The target is an OmpR/PhoB-type domain-containing protein from Campylobacter concisus, or possibly one domain of it: MRNILEKLNIAVILKDKKTEKLVIDKRKYFNNIYIWNTKNFVSSFCNCCTRIDAIILDLDTFYESSELIEFEKILALSEHQHFIFLAKNRRIYLKMLSNFNGGDSIILFKPIKLAAILDNLKILVPMPEINLVKITKSLSVDIQNETIYLNNEAIFLPKKLHKLALLLSSNLEQLIPFEEIDDIVFDGGAESNAVISNLVGTLKNRLTLNIKNIRSRGYVLYKDT

The starting design is a 63-residue minibinder: GKILFVTVEATINGEVKSKSKLLEPRNFFKLQVADDEYDRIAAEDDDVVSYELKLFLRRVRIL

The site centers on a target strand running from Ser105 to Phe109. The binder's third strand pairs with it through the backbones of Leu55 and Leu57, while the binder's helix lies against target Arg91, Leu94 and Leu97. Between these two target segments is a loop that includes Phe100, Asn101 and Asp104. In the starting design, the binder's C-terminal tail extends along target Glu153 to Leu157.

All structures here are modeled, so read every effect on binding as a prediction, not a measurement. Each candidate is built from the baseline, the best design so far, and compared with it. Residues cited with numbers up to 63 belong to the binder, and those with higher numbers to the target.

## Candidate 1: Leu53Asn

The predicted affinity with Leu53Asn falls far below that of the starting design. Leu53, in the third strand, rests against target Phe109, and with asparagine there the binder has no reliable placement. The two side chains are similar in size, so the likely cost is putting a polar amide against an aromatic ring. Leu53 stays.

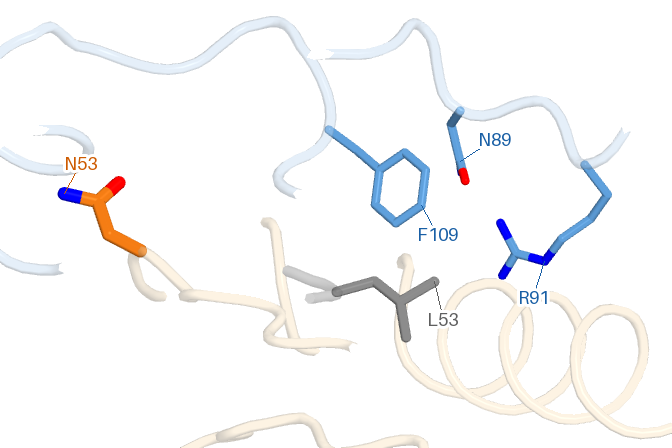
Leu53Asn overlaid on the baseline pose near target Asn89, Arg91 and Phe109, with the old side chain gray, the new one orange and target residues blue. Each close-up shows one of several predicted models, with close polar atoms joined by dashes; the text follows the consensus of the predictions, so the two can differ.

## Candidate 2: Leu4Tyr

Leu4Tyr is predicted to make a much better binder. Leu4, in the first strand, only grazes target Phe100, whereas tyrosine packs against that ring and hydrogen bonds to the backbone of Gly102. A longer aromatic side chain with a polar tip seems well matched to a loop offering both a ring and accessible backbone.

Nearby, binder Pro25 gains contact with Phe100, and backbone hydrogen bonds form from Arg26 to Ser98 and from Arg59 to Asp104, although Arg58 and Arg59 lose some packing. This candidate becomes the baseline.

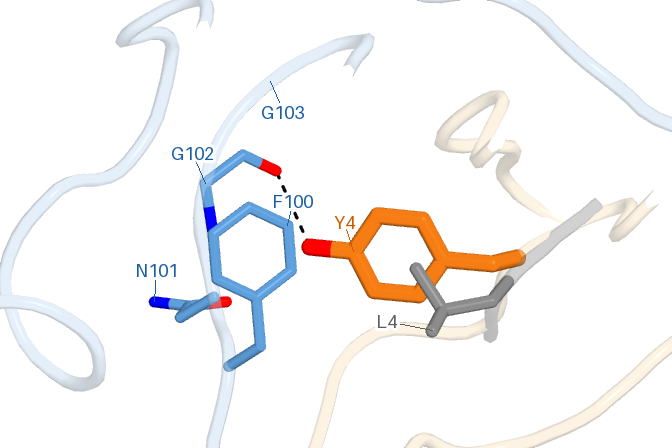
Leu4Tyr beside target Phe100, Asn101, Gly102 and Gly103.

## Candidate 3: Leu57Lys

The computed effect of Leu57Lys is strongly unfavorable. Leu57 pairs its backbone with target Ser105 and fits its side chain against Phe100, Ser105 and Ile107. The lysine variant yields no dependable complex, plausibly because this largely nonpolar spot cannot compensate for burying a charge. The baseline is unchanged.

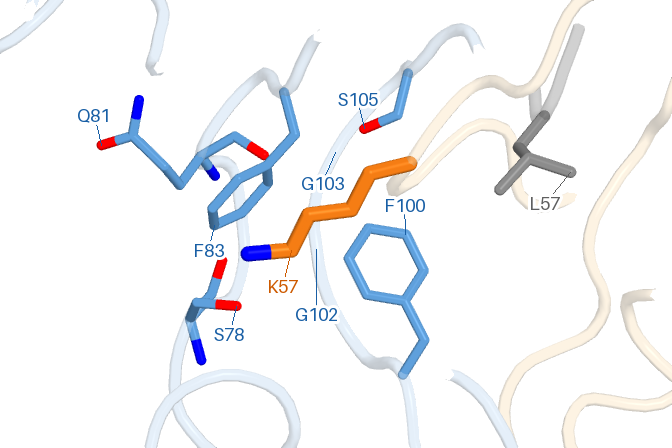
Leu57Lys overlaid on the baseline pose, among target residues including Phe83, Phe100 and Ser105.

## Candidate 4: Tyr4His/Gln32Tyr/Arg61Lys

With Tyr4His/Gln32Tyr/Arg61Lys, modeled affinity trails the baseline by a wide margin. His4 still meets target Phe100 but lacks the hydrogen bond to Gly102, and binder Arg59 loses its backbone bond to Asp104. In the helix, Tyr32 keeps the contact with Arg91, and in the tail, Lys61 keeps the backbone pairing with Ala154 and Phe156.

The missing hydrogen bonds make position 4 a reasonable suspect, but the three effects cannot be separated. None of the substitutions is kept.

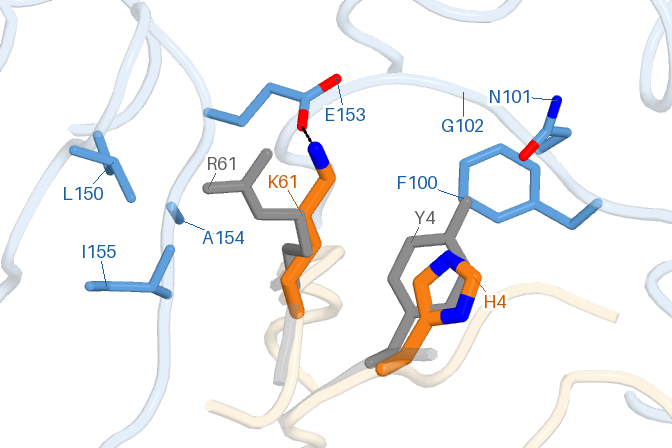
Tyr4His and Arg61Lys, with target residues including Phe100, Gly102, Glu153 and Ala154.

## Candidate 5: Tyr4Thr/Phe56Ser/Ile62Leu

Tyr4Thr/Phe56Ser/Ile62Leu is expected to bind far more weakly, and no convincing bound arrangement emerges. In the baseline, Tyr4 engages target Phe100 and Gly102, Phe56 covers Ile106 and Ile123, and Ile62 has no consistent partner. Trading two aromatic rings for small polar groups probably strips packing from two strands at once, though no single substitution can be blamed. The set is dropped.

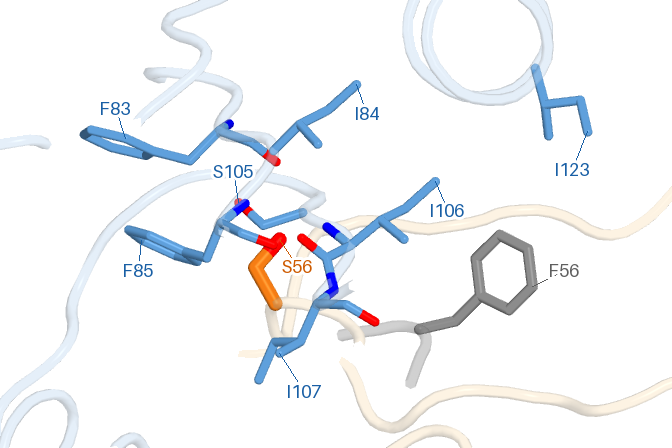
Phe56Ser overlaid on the baseline pose, with target residues including Phe83, Ile106 and Ile123.

## Candidate 6: Leu63Gln

Leu63Gln has a favorable predicted effect on binding. The terminal leucine lies against target Leu150 and Arg206, while glutamine instead makes a backbone-to-backbone hydrogen bond with Leu132. Binder Phe5 gains contact with Tyr149 and Leu22 with Asn152, and Arg58 shifts its packing from Asp104 to Met127.

Because the new bond uses only backbone atoms, the benefit may be indirect: a polar end could free the tail to settle along a different target segment. This is the new baseline.

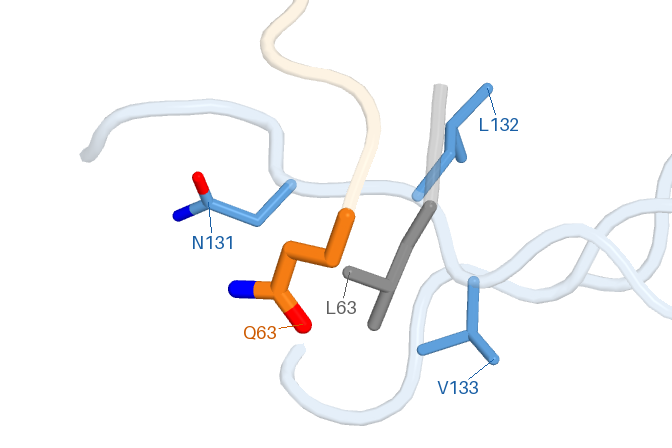
Leu63Gln near target Asn131, Leu132 and Val133, with the previous binder overlaid on the new pose.

## Candidate 7: Phe28Val

The affinity computed for Phe28Val is far lower than the baseline's. Phe28 reaches from the binder's helix to target Tyr93, whereas valine loses that contact and only brushes Leu94. The shorter side chain probably cannot span the gap between the helices, and its β-branching is also less suited to a helix. Phe28 is retained.

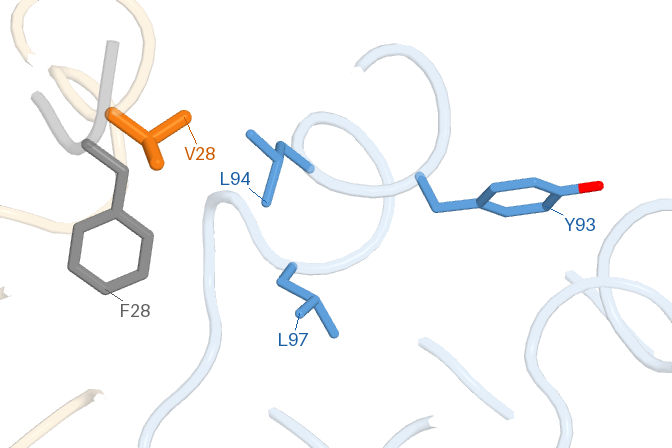
Phe28Val opposite target Tyr93, Leu94 and Leu97.

## Candidate 8: Leu53Phe

Leu53Phe is predicted to give a worse binder. Phenylalanine preserves the contact with target Phe109 and adds one with Arg90, so the contacts alone do not explain the decline. The rigid ring may simply fit less comfortably than leucine, which stays.

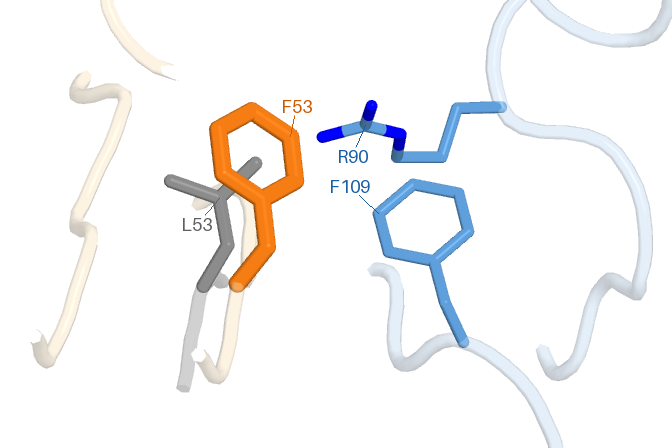
Leu53Phe with target Arg90 and Phe109.

## Candidate 9: Arg61Gln

The modeled effect of Arg61Gln is highly unfavorable, leaving the binder without a well-defined position. In the repositioned tail, Arg61 pairs its backbone with target Ile130 and Leu132, lies against Asn131 and hydrogen bonds to His80. Glutamine could offer the same backbone bonds, which suggests that arginine's reach or charge helps hold the tail. The substitution is not kept.

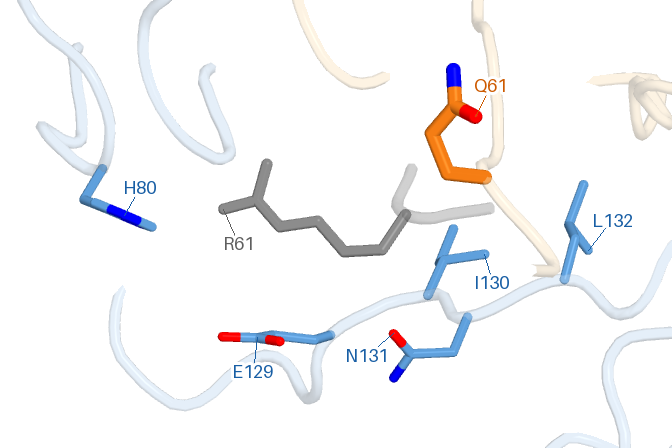
Arg61Gln overlaid on the baseline pose, near target His80 and Glu129 through Leu132.

## Candidate 10: Leu53Asn

On the present baseline, Leu53Asn again lowers predicted affinity sharply. Leucine's contact with target Phe109 once more gives way to a complex that cannot be modeled reliably. Tyr4 and Gln63 apparently cannot make up for a polar residue at this end of the strand, and the baseline stands.

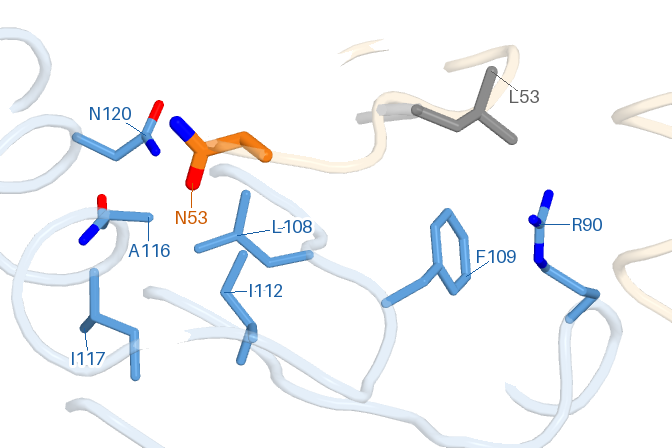
Leu53Asn overlaid on the baseline pose, with target residues including Arg90, Leu108 and Phe109.

## Candidate 11: Phe5Tyr

Phe5Tyr is expected to make a much poorer binder. Phe5, in the first strand, sits against target Tyr149, and the tyrosine variant finds no trustworthy docking. The added hydroxyl might crowd its neighbors or be buried without a partner, but there are no new contacts to confirm either idea. Phe5 remains.

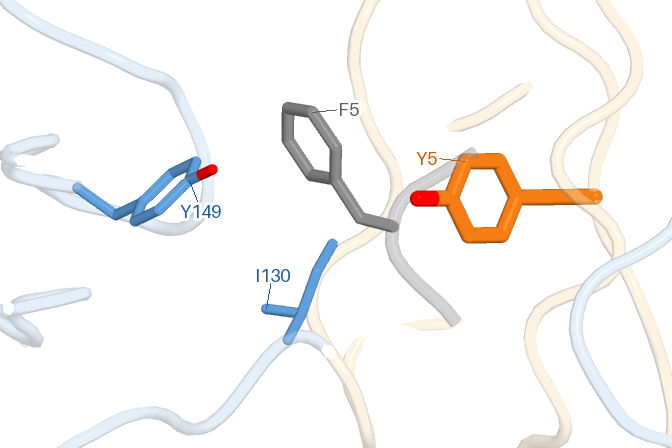
Phe5Tyr overlaid on the baseline pose beside target Ile130 and Tyr149.

## Candidate 12: Tyr4Glu/Asp35Glu/Leu57Phe

Tyr4Glu/Asp35Glu/Leu57Phe is strongly unfavorable for predicted binding. Glu4 scarcely reaches target Phe100 and makes no bond to Gly102. In the helix, Glu35 keeps aspartate's hydrogen bond to Tyr93 and adds a salt bridge to Arg91, while Phe57 has the same partners as leucine. Binder Pro25 also loses its packing with Ser98, and Arg59 its hydrogen bond to Asn101.

The losses cluster around the Phe100 loop, which could reflect the missing tyrosine, extra bulk at position 57, or both. The combination is discarded.

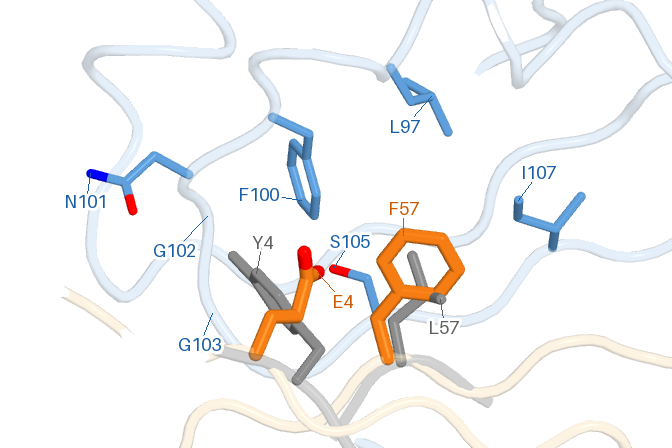
Tyr4Glu and Leu57Phe, with target residues including Phe100, Gly102, Ser105 and Ile107.

## Candidate 13: Phe5His/Tyr51Arg/Leu53Pro

The modeled affinity of Phe5His/Tyr51Arg/Leu53Pro lags far behind the baseline. His5 keeps the packing with target Tyr149, adds a hydrogen bond to it and touches Ile130. Arg51 gives up tyrosine's marginal contact with Arg90, and Pro53 retains little of leucine's contact with Phe109.

Proline lacks a backbone NH and tends to distort strands, so it is a plausible cause, although this candidate does not isolate it. Nothing is carried forward.

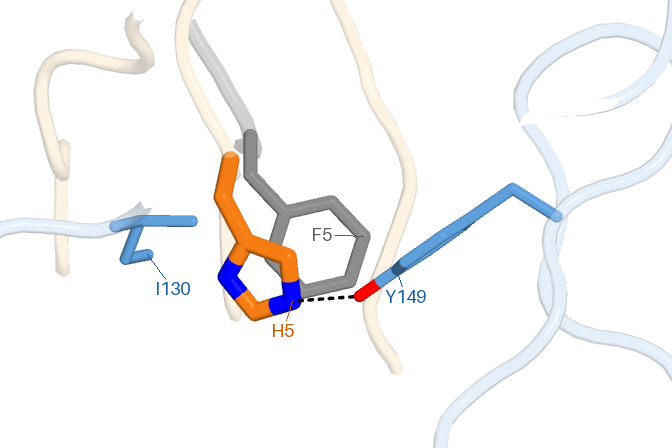
Phe5His with target Ile130 and Tyr149.

## Candidate 14: Arg58Trp

Arg58Trp is predicted to bind much worse. Arg58, in the third strand, forms a salt bridge with target Asp104, lies along Met127 and Ile130, and hydrogen bonds to the backbone of Pro128. With tryptophan, the binding mode becomes uncertain. A bulky neutral ring presumably cannot replace a flexible chain with a charged tip, and Arg58 stays.

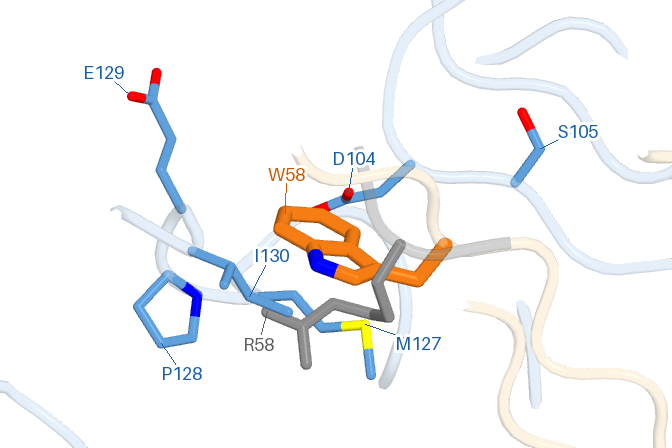
Arg58Trp overlaid on the baseline pose, with target residues including Asp104, Met127, Pro128 and Ile130.

## Candidate 15: Phe56Val

The computed effect of Phe56Val is roughly neutral. Valine keeps the contact with target Ile106 and loses the one with Met127, while binder Arg58 gains packing against Asp104. A smaller hydrophobic residue that favors strands appears to be enough here. With no clear gain, the baseline keeps Phe56.

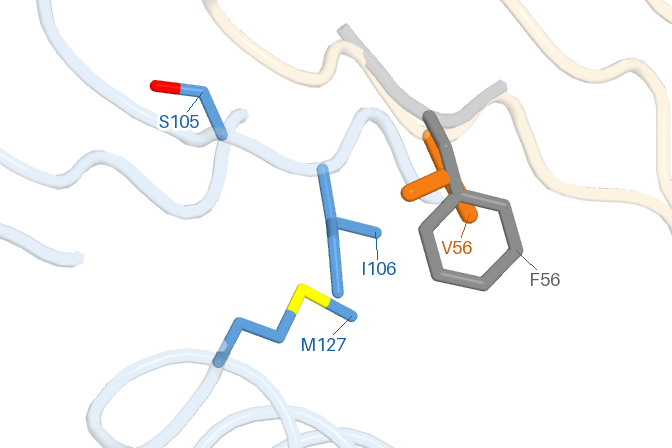
Phe56Val beside target Ser105, Ile106 and Met127.

## Candidate 16: Lys2Ser/Lys21Met/Asp35Glu

The predicted affinity of Lys2Ser/Lys21Met/Asp35Glu exceeds that of the baseline. Near the N-terminus, Ser2 keeps lysine's contact with target Asn101 and adds a hydrogen bond to the backbone of Phe100. Position 21, in the second strand, only skims Asn152 with either residue. Glu35 retains the bond to Tyr93 and gains a salt bridge with Arg90, and nearby Gln32 now meets Leu94.

Either new polar interaction could contribute, and this comparison cannot divide the credit. All three substitutions enter the baseline.

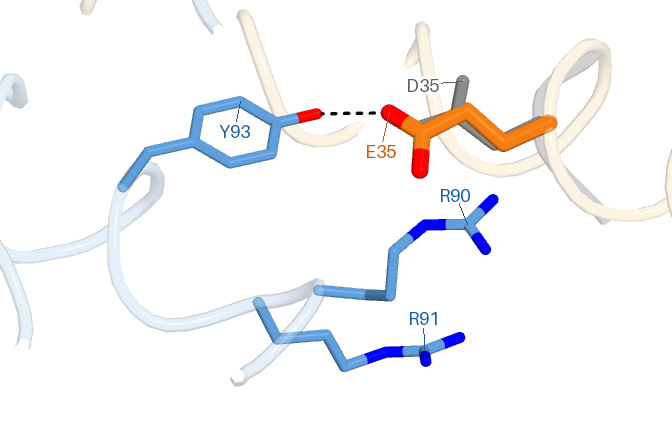
Asp35Glu facing target Arg90, Arg91 and Tyr93.

## Candidate 17: Phe29Glu/Leu55Ile/Phe56Tyr

Phe29Glu/Leu55Ile/Phe56Tyr is expected to bind about as well as the baseline. Helix position 29 has only a glancing contact with target Leu94 before and after. Ile55 preserves the packing with Tyr93, Ile107 and Phe109 and the backbone bond to Ile107, and Tyr56 still covers Ile106 and Met127.

One peripheral and two conservative substitutions seem to leave the interface largely intact, although opposing effects could cancel. Added contacts elsewhere, including binder Phe28 with Leu97, bring no net advantage, so the set is not adopted.

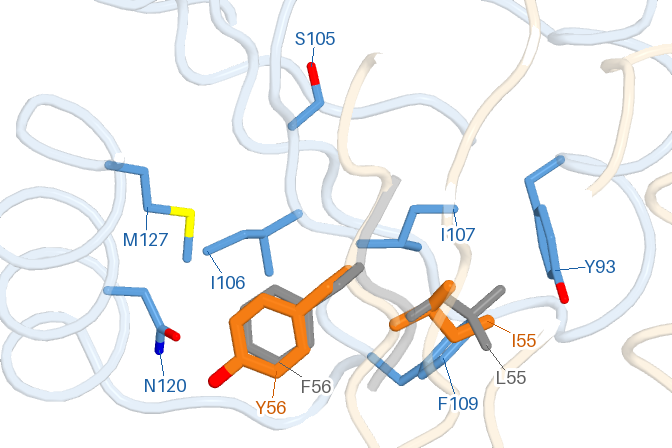
Leu55Ile and Phe56Tyr, with target residues including Tyr93, Ile106, Ile107, Phe109 and Met127.

## Candidate 18: Glu35Asp

Glu35Asp has an unfavorable predicted effect on binding. Aspartate forms salt bridges with both target Arg90 and Arg91 but loses the hydrogen bond to Tyr93, and binder Ile62 loses contact with Leu132. This reversal isolates position 35 and supports a contribution from Glu35 in candidate 16. Its extra methylene may let it reach Arg90 and Tyr93 together, and it is retained.

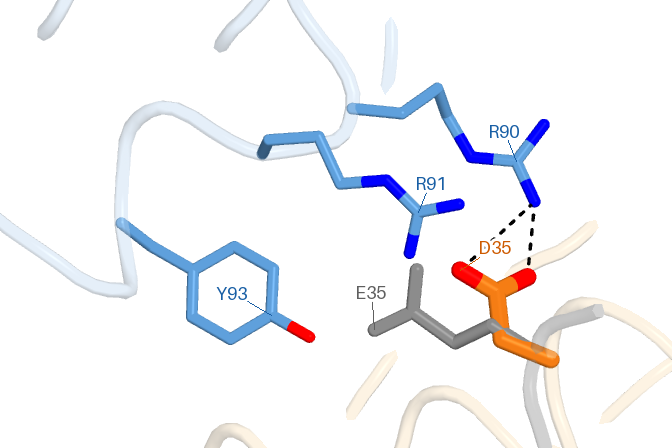
Glu35Asp facing target Arg90, Arg91 and Tyr93.

## The resulting design

The best design overall is candidate 16, which carries Lys2Ser/Leu4Tyr/Lys21Met/Asp35Glu/Leu63Gln and is predicted to bind far better than the start.

Its sequence is: GSIYFVTVEATINGEVKSKSMLLEPRNFFKLQVAEDEYDRIAAEDDDVVSYELKLFLRRVRIQ

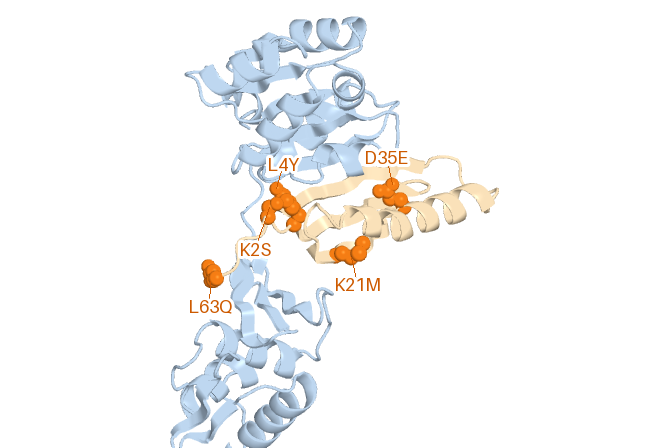
The whole final complex, with the target pale blue, the binder pale orange and side chains that differ from the start shown as orange spheres.

## What this target wants

The predictions favor a binder strand paired with target Ser105 and Ile107 and lined with hydrophobic side chains: leucine at 53 against Phe109, an aliphatic residue at 55, and leucine at 57 against Phe100 and Ile107. Position 56 is more forgiving, accepting valine and, in combination, tyrosine. Around this strand, they favor tyrosine at 4 for Phe100 and Gly102, phenylalanine at 5 for Tyr149, and phenylalanine at 28 facing the target helix.

At the edges, the models prefer arginine at 58 for Asp104, glutamate at 35 for Arg90 and Tyr93, and a tail with Arg61 and Gln63 whose backbone pairs with Ile130 and Leu132. They argue against asparagine or phenylalanine at 53, lysine at 57, valine at 28, tyrosine at 5, and the neutral replacements tried for Arg58 and Arg61. Every combination that removes Tyr4 is also predicted to bind far worse, so that tyrosine is best left in place.